# Substitutions in a minibinder against an Xre/MbcA/ParS antitoxin domain protein

The target was the antitoxin Xre/MbcA/ParS toxin-binding domain-containing protein from Algiphilus sp.

Target sequence: MRTQYDVKLIAAILGLHHGREGYSKIWLSERMRQGLPGVSLVRVHQNVLGGNKEHLRPVASRSTLIRARRGSGPLSPSTSEKVVRLAQVWIQAQGVYKDDSKARRFLAEPHMMLRGLPPLTVAVTNRAGLEAVEQLIGRLRFGSAP

Starting minibinder: SRRERERRARELRRRAARGLAELAREGKETYREMVADPGSSPSYQRSTVRIMRSLARDEQAELERRLAAL

Co-folded model of the target and the binder:
């Protein structure tokens, strides 16, 4: 079960501001249903993916990124869900890996426990995929000395 | 004009300062919640610190890029 503080970290990564409502899962769900602002995609591309264009492909097309940089309209609900899932898995990977390059490599490289698929691709596809990657990260956390 | 560029620079800096202050406040609050939570681990606490630092660096780098473009 995710805690309340995960919503705050997701919002910070995505550049979302709650106004007077406070951060909650319901608040985030509504923002995703409405479509996240383009800045959220730009921020995950820069902060999580280090600007890597190839790693962005499972999340959004090149044309979507271009529109997001221009400030044109919100992201689709589908893209918004993928952006949130990317932020979620990034938070978990940061708890295991000691530097950003190792966390990015884990996300980008094929993994045997995921049928040879990259964790990034699996995590952003749907909820079950995200849960599978989170379980994998959990195993690494218990088996790894920090 | 020079005066218009100066006004834009002040607005960019003001906006960045608000963003950085918000990140600092939210990071401190989240960290306090984690330390008080018996289910929280040092790795979660480490993740919070690293993410908030990374976001602050990104905010400052973005400000610098926008100021250079004026």
């Amino acid at each position: 079960m995710r805690t309340q503080y995960d919503v705050k970290l997701i919002a910070a990564i995505l550049g979302l501001h709650h106004g007077r409502e406070g951060y909650s899962k319901i608040w985030l769900s509504e923002r995703m249903r409405q479509g996240l602002p383009g800045v959220s995609l730009v921020r995950v591309h820069q902060n999580v993916l280090g600007g890597n264009k190839e790693h962005l492909r499972p999340v959004a097309s090149r044309s979507t990124l271009i529109r997001a940089r221009r400030g044109s309209g919100p992201l689709s609900p589908s893209t918004s869900e993928k952006v949130v899932r990317l932020a979620q898995v990034w938070i978990q990977a940061q708890g295991v890996y000691k530097d950003d390059s190792k966390a990015r490599r884990f996300l980008a490289e094929p993994h045997m426990m995921l049928r040879g698929l990259p964790p990034l691709t699996v995590a952003v596809t749907n909820r079950a995929g995200l849960e599978a990657v989170e379980q994998l990260i959990g195993r690494l956390r218990f088996g790894s000395a920090p | 004009s020079r005066r218009e560029r100066e006004r834009r620079a002040r607005e960019l800096r003001r906006r960045a300062a608000r963003g950085l202050a918000e990140l600092a406040r939210e990071g401190k609050e989240t960290y306090r919640e984690m330390v008080a939570d018996p289910g929280s681990s040092p790795s979660y606490q480490r993740s919070t610190v690293r993410i908030m630092r990374s976001l602050a660096r990104d905010e400052q780098a973005e400000l610098e890029r926008r100021l250079a473009a004026l």

All structures and binding outcomes described here were computed, and none was tested by experiment.

## 1. T30L

T30L, in the binder's first helix, increased predicted affinity. Thr30 had only grazed the target's Tyr5 and Lys8, whereas leucine packed against both and reached Leu9. The longer nonpolar side chain probably covered this patch of target helix more fully. This design became the parent.

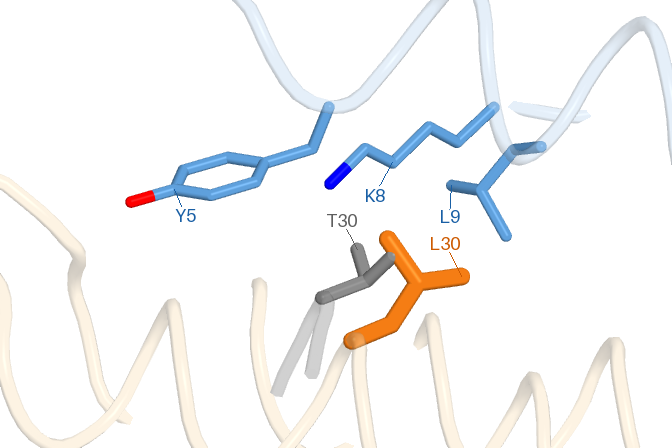
T30L beside target Tyr5, Lys8 and Leu9, with the old side chain gray, the new one orange and target residues blue. Here and below, any dashes link polar atoms that lie close in one sampled model; the text follows the consensus of the predictions, so the two can differ.

## 2. I51N

Predicted affinity decreased with I51N, in the second helix. Ile51 had packed among the target's Leu9, Ile13, Ile91 and Gln94; asparagine met Ala12 instead, and the binder adopted a different pose. A polar amide seems poorly suited to this largely hydrophobic site. The parent was retained.

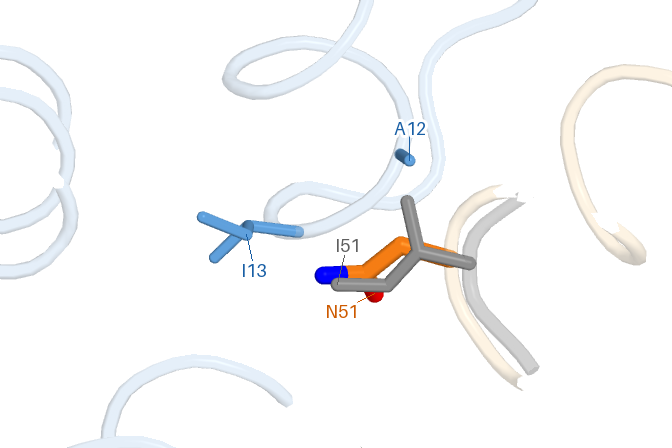
I51N with target Ala12 and Ile13, the old binder laid onto the new pose.

## 3. S47L

S47L raised predicted affinity and was carried forward. In the parent, this second-helix serine made only marginal contact with the target's Gln94 and Gly95. Leucine packed against Gln94, plausibly burying more surface. Elsewhere, binder Asp37 gained a hydrogen bond to target Gln4, and binder Tyr44 came to rest on target Leu9.

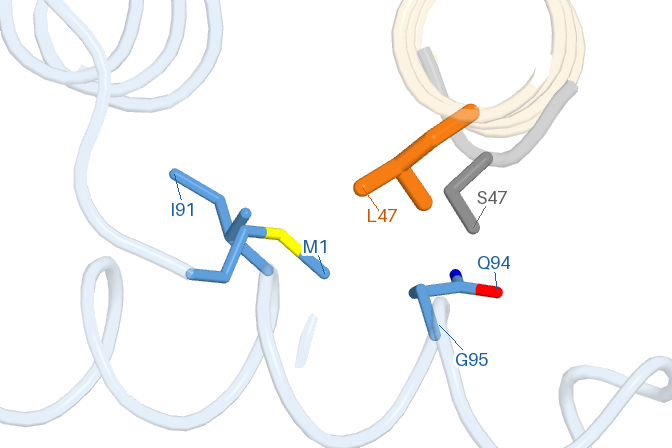
S47L with target Met1, Ile91, Gln94 and Gly95.

## 4. T48Y

T48Y caused a large decrease in predicted affinity and was discarded. Thr48, in the second helix, had sat against the target's Leu9. With tyrosine, no reliable binding pose emerged, so its contacts could not be assessed. The ring may be too bulky for the available space.

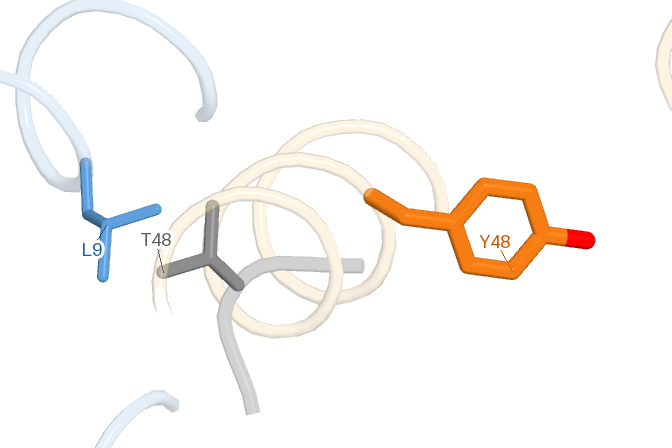
T48Y near target Leu9, the variant laid onto the earlier design's pose.

## 5. L23M/S54Q

The L23M/S54Q design had lower predicted affinity and was not kept. Methionine, like the first-helix leucine it replaced, only brushed target Arg43. In the second helix, Ser54 had hydrogen-bonded to target Asn47 and Asp100; glutamine bonded instead to Trp90, Gln94 and the Asn47 backbone. Binder Asp58 also lost its bond to Asn47. This rearranged polar network may have been less favorable, although neither substitution was tested alone.

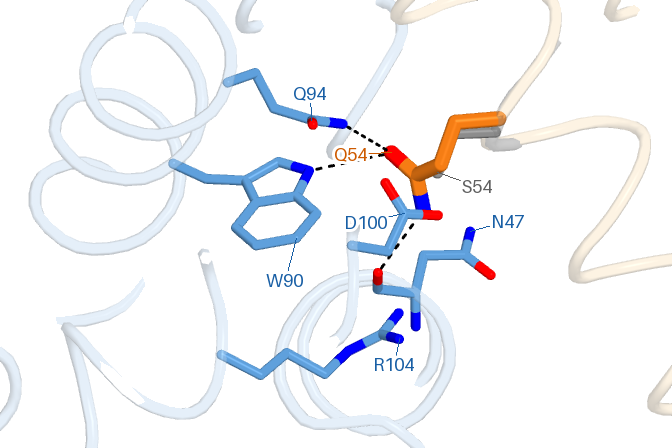
S54Q with target Asn47, Trp90, Gln94, Asp100 and Arg104.

## 6. M52F/D58G

With M52F/D58G, both in the second helix, predicted affinity increased greatly, making this the new parent. Phe52 packed on target Ala12, as methionine had. Asp58 had formed a hydrogen bond with target Asn47 and a salt bridge with Arg104, but lay close to the like-charged Asp100. Glycine gave up these interactions, while binder Glu59 and Glu62 gained salt bridges to target Arg43 and Arg69, respectively. Relief of repulsion and closer seating of the helix could explain the gain, but it cannot be assigned to either substitution.

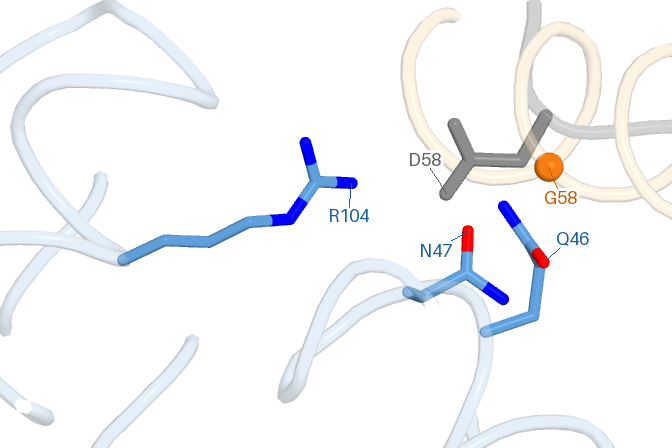
D58G with target Gln46, Asn47 and Arg104.

## 7. Y44F/R66N

Y44F/R66N, both in the second helix, lowered predicted affinity, and the parent stayed. Phe44 preserved packing on the target's Tyr5 and Leu9 but lacked the hydroxyl that had bonded to Asp6. Asn66 removed a positive charge near target Arg69 and made no persistent contact. Since that should have eased repulsion, the lost hydrogen bond is the likelier cause, though it was not isolated.

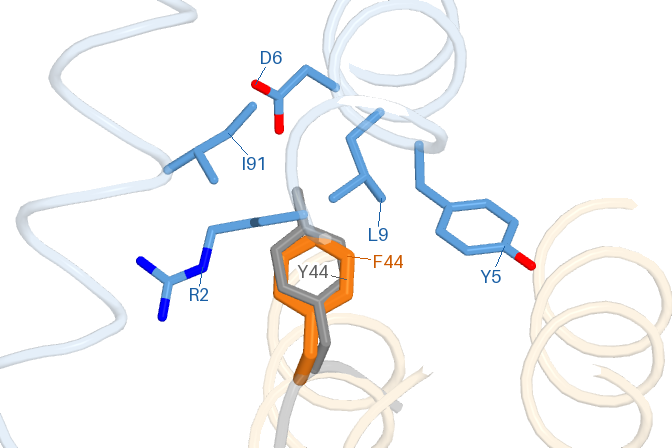
Y44F with target Tyr5, Asp6, Leu9 and Ile91.

## 8. L30T/I51Q

Predicted affinity fell with L30T/I51Q, which was set aside. Thr30 exchanged leucine's packing on target Tyr5, Lys8 and Leu9 for a hydrogen bond to Lys8. Gln51 bonded to target Gln94 and the Ile91 backbone but no longer packed on Ile13 or Ile91. In line with designs 1 and 2, polar contacts apparently could not replace nonpolar coverage at these positions.

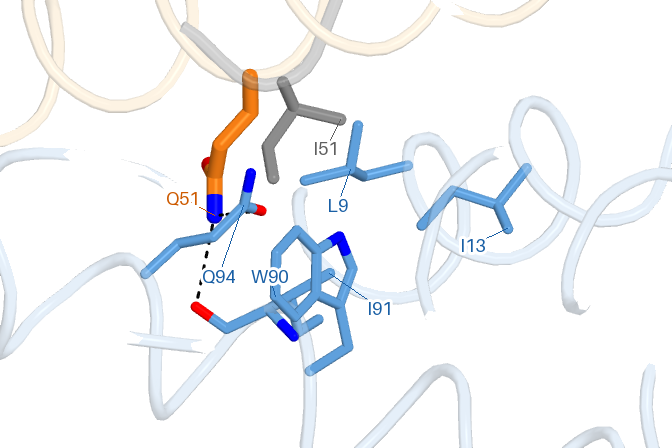
I51Q with target Leu9, Ile13, Ile91 and Gln94.

## 9. M34V/S40Y

M34V/S40Y decreased predicted affinity and was dropped. Val34, in the first helix, kept methionine's contact with target Tyr5. In the loop, Ser40 had scarcely reached Tyr5, whereas tyrosine packed on it and Arg2 and bonded to the Met1 backbone. However, binder Glu33 and Asp37 lost their hold on Tyr5, so the new contacts may have displaced more useful ones.

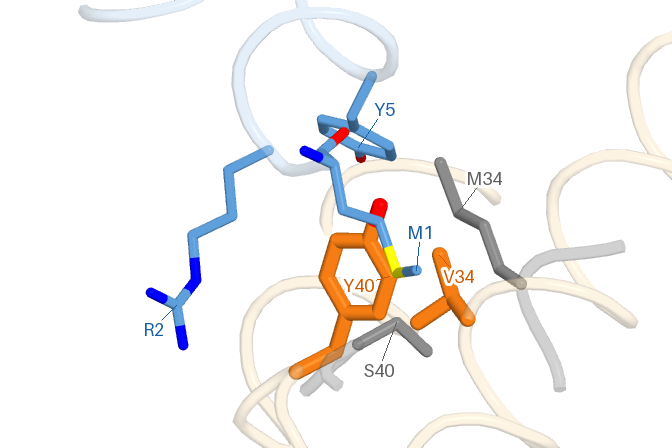
S40Y and M34V with target Met1, Arg2 and Tyr5.

## 10. L55V/E62D

A decrease in predicted affinity followed L55V/E62D, so the parent was kept. Both substitutions shortened second-helix side chains. Leu55 had covered the target's Ala12 and Ile13, but valine reached only Ile13. Asp62 lay against target Gln46 and lacked glutamate's salt bridge to Arg69. Reduced reach is a plausible explanation, with the share of each substitution unresolved.

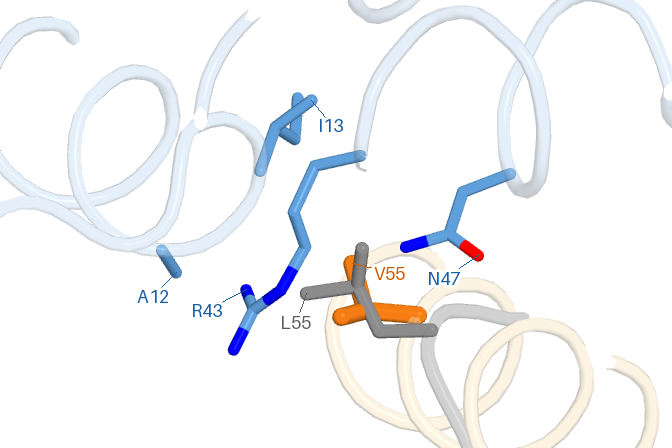
L55V with target Ala12, Ile13, Arg43 and Asn47.

## 11. E26F

E26F left predicted affinity essentially unchanged and was not adopted. Glu26, in the first helix, had only skimmed target His17, while phenylalanine packed against the target's Lys8, Ala11, Ala12 and Tyr23. The contacts do not explain why this broader packing brought no benefit.

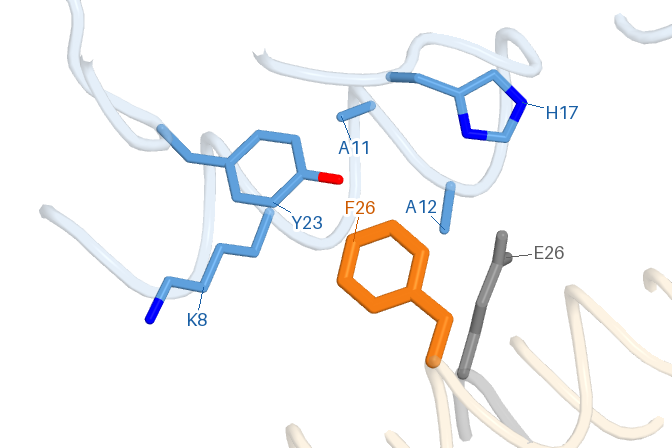
E26F with target Lys8, Ala11, Ala12, His17 and Tyr23.

## 12. S40T

Predicted affinity held steady with S40T, and the parent remained. Threonine's extra methyl group turned a glancing contact with target Tyr5 into packing, and binder Tyr44 gained a bond to the target's Asp6 backbone. Together with design 9, this suggested that added contact from this loop position offers little.

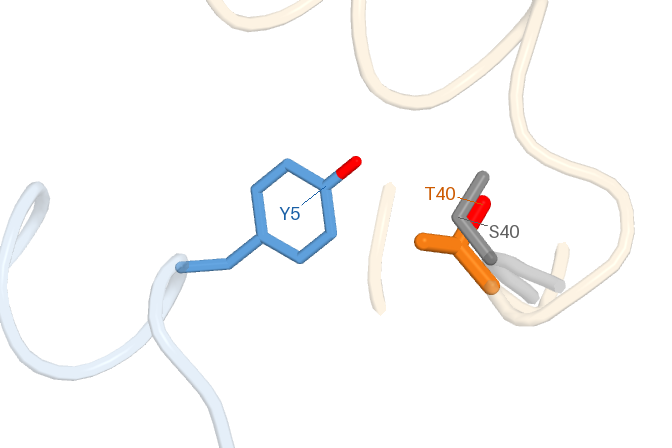
S40T beside target Tyr5.

## 13. I51L

I51L reduced predicted affinity and was rejected. Leucine retained contact with the target's Leu9 and Ile13 but lost Ile91 and Gln94. Because the two isomers are similarly hydrophobic, shape probably mattered: isoleucine spanned both sides of the site, which none of leucine, asparagine or glutamine fully reproduced.

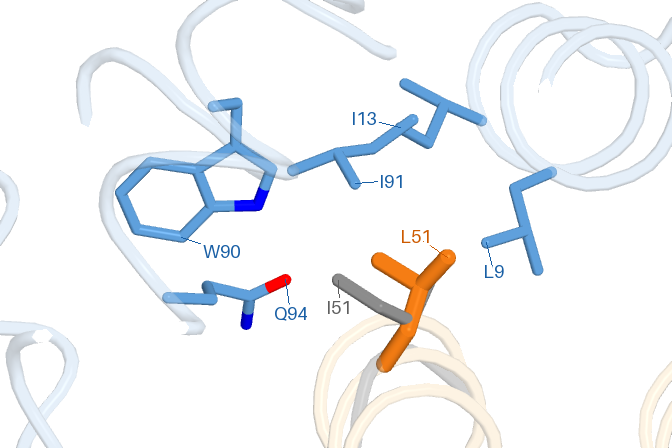
I51L with target Leu9, Ile13, Ile91 and Gln94.

## 14. L23I

L23I made no appreciable difference to predicted affinity and was not carried forward. Isoleucine packed on target Arg43, which leucine and the earlier methionine had only approached. This first-helix position probably lies at the margin of the interface, where a little extra packing matters little.

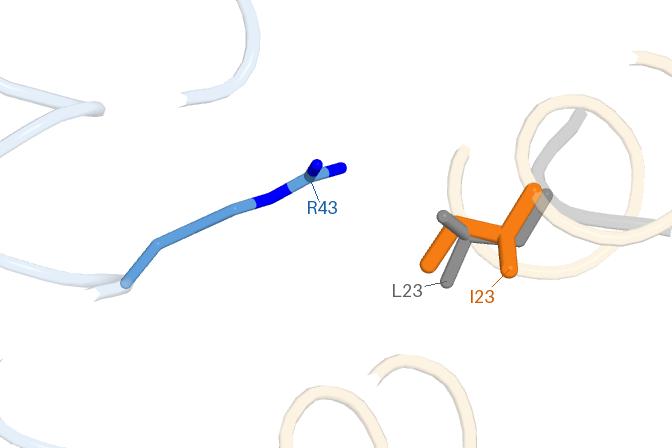
L23I beside target Arg43.

## 15. E33P/R50A

Predicted affinity dropped sharply with E33P/R50A, which was discarded. Glu33, in the first helix, had packed on target Tyr5 and formed a salt bridge with Lys8; proline kept only a faint Tyr5 contact. Arg50, in the second helix, had lain along target Gln94 and Lys98 and bonded to the Lys98 backbone, whereas alanine hardly reached Gln94. The binder's salt bridges to target Arg43 and Arg69 also vanished. Lost side-chain contacts and helix distortion by proline may both have contributed.

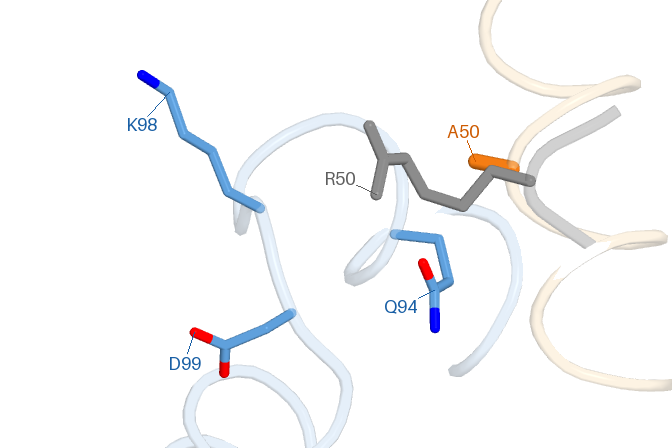
R50A with target Gln94, Lys98 and Asp99.

## 16. Y44I/T48I

The Y44I/T48I design showed a large decrease in predicted affinity and did not replace the parent. Ile44 lost tyrosine's hydrogen bond to target Asp6 and its packing on Leu9, lying instead against Met1, Thr3 and Tyr5. Ile48 kept threonine's Leu9 contact and added Tyr5. Designs 4 and 7 suggest that both the extra bulk at position 48 and the missing hydroxyl at position 44 could have been costly.

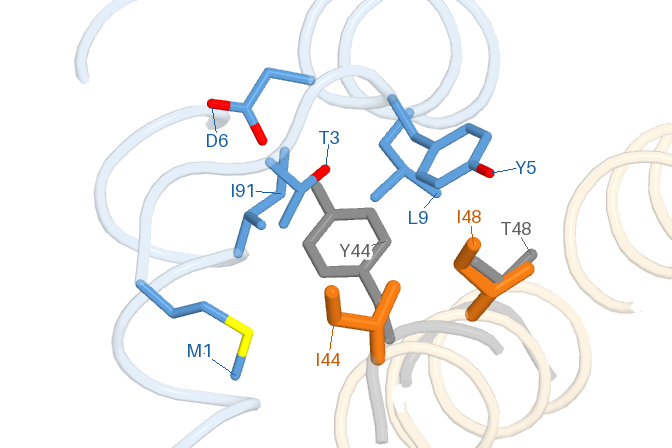
Y44I and T48I with target Met1, Thr3, Tyr5, Asp6 and Leu9.

## 17. R57K

R57K decreased predicted affinity, leaving the parent in place. Arg57, in the second helix, had formed a salt bridge with target Asp100, but lysine found no stable partner despite having the same charge. Arginine's greater reach and broad guanidinium group were probably needed to engage the carboxylate.

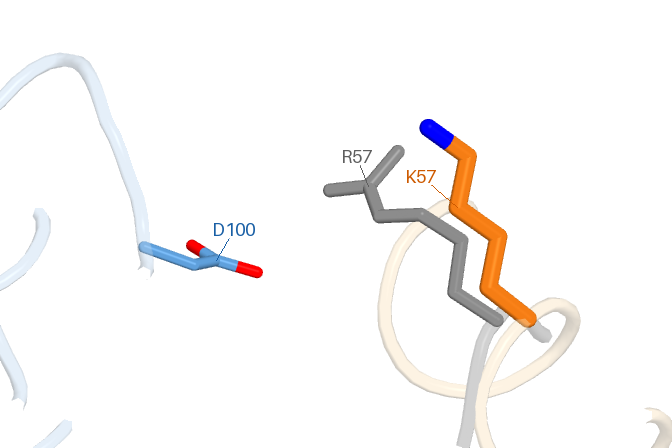
R57K beside target Asp100.

## 18. E62L

With E62L, predicted affinity stayed about level, and the parent was retained. Leucine gave up the salt bridge to target Arg69 and packed on Val42 and Gln46, while binder Arg65 no longer lay close to the like-charged Arg69. These changes may have offset one another. The salt bridge thus appeared replaceable, so its loss need not explain design 10.

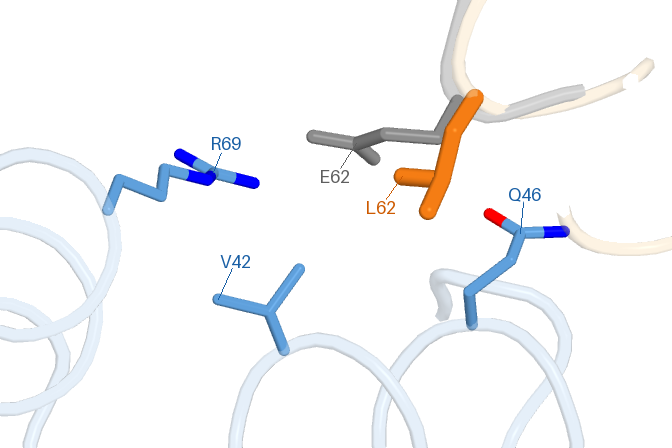
E62L with target Val42, Gln46 and Arg69.

## 19. E22P

E22P lowered predicted affinity and was not kept. Glu22 had made only slight contact with target His17, and proline made no lasting contact. Binder Glu59 and Glu62 also lost their salt bridges to target Arg43 and Arg69. Proline lacks a backbone amide hydrogen and may have bent the first helix, affecting the interface indirectly.

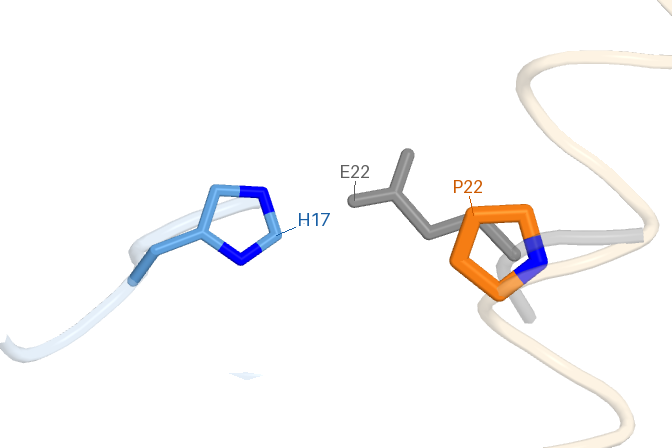
E22P near target His17.

## The final design

Design 6, carrying T30L/S47L/M52F/D58G, was the best overall. Its predicted affinity was far higher than that of the starting minibinder, and its interface was modelled with confidence.

Final sequence: SRRERERRARELRRRAARGLAELAREGKELYREMVADPGSSPSYQRLTVRIFRSLARGEQAELERRLAAL

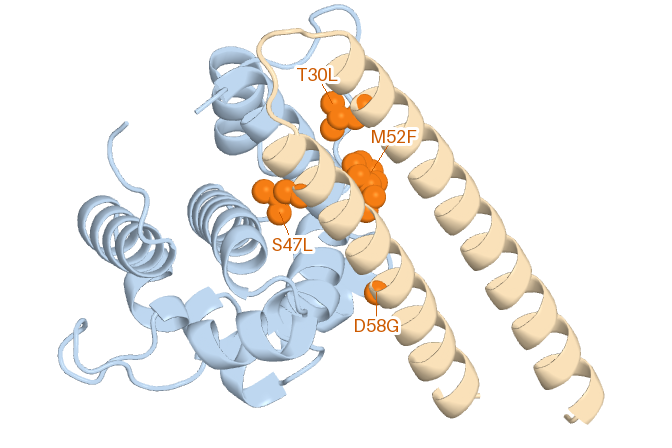
The final complex, with the target pale blue, the binder pale orange and side chains that differ from the start as orange spheres.

## What the predictions favor

The predictions favor nonpolar coverage of the target's Tyr5, Leu9, Ala12, Ile13, Ile91 and Gln94. On the binder, this means isoleucine specifically at position 51, leucine at 30 and 47, and probably leucine at 55. Position 48 appears to need a small residue such as threonine, and position 44 a tyrosine that can both pack and bond to target Asp6. Phe52 and Gly58 are favored as a pair.

Around this core, the predictions favor binder Arg57 opposite target Asp100. With less certainty, they support keeping binder Glu33 against target Lys8, Arg50 along Gln94 and Lys98, and Ser54 beside Asp100. Position 62 accepts either glutamate or leucine, and extra packing from positions 23, 26 or 40 brought no predicted gain.

Changes to avoid are polar residues at positions 30 and 51, bulk at 48, loss of the tyrosine hydroxyl at 44, and proline in the first helix.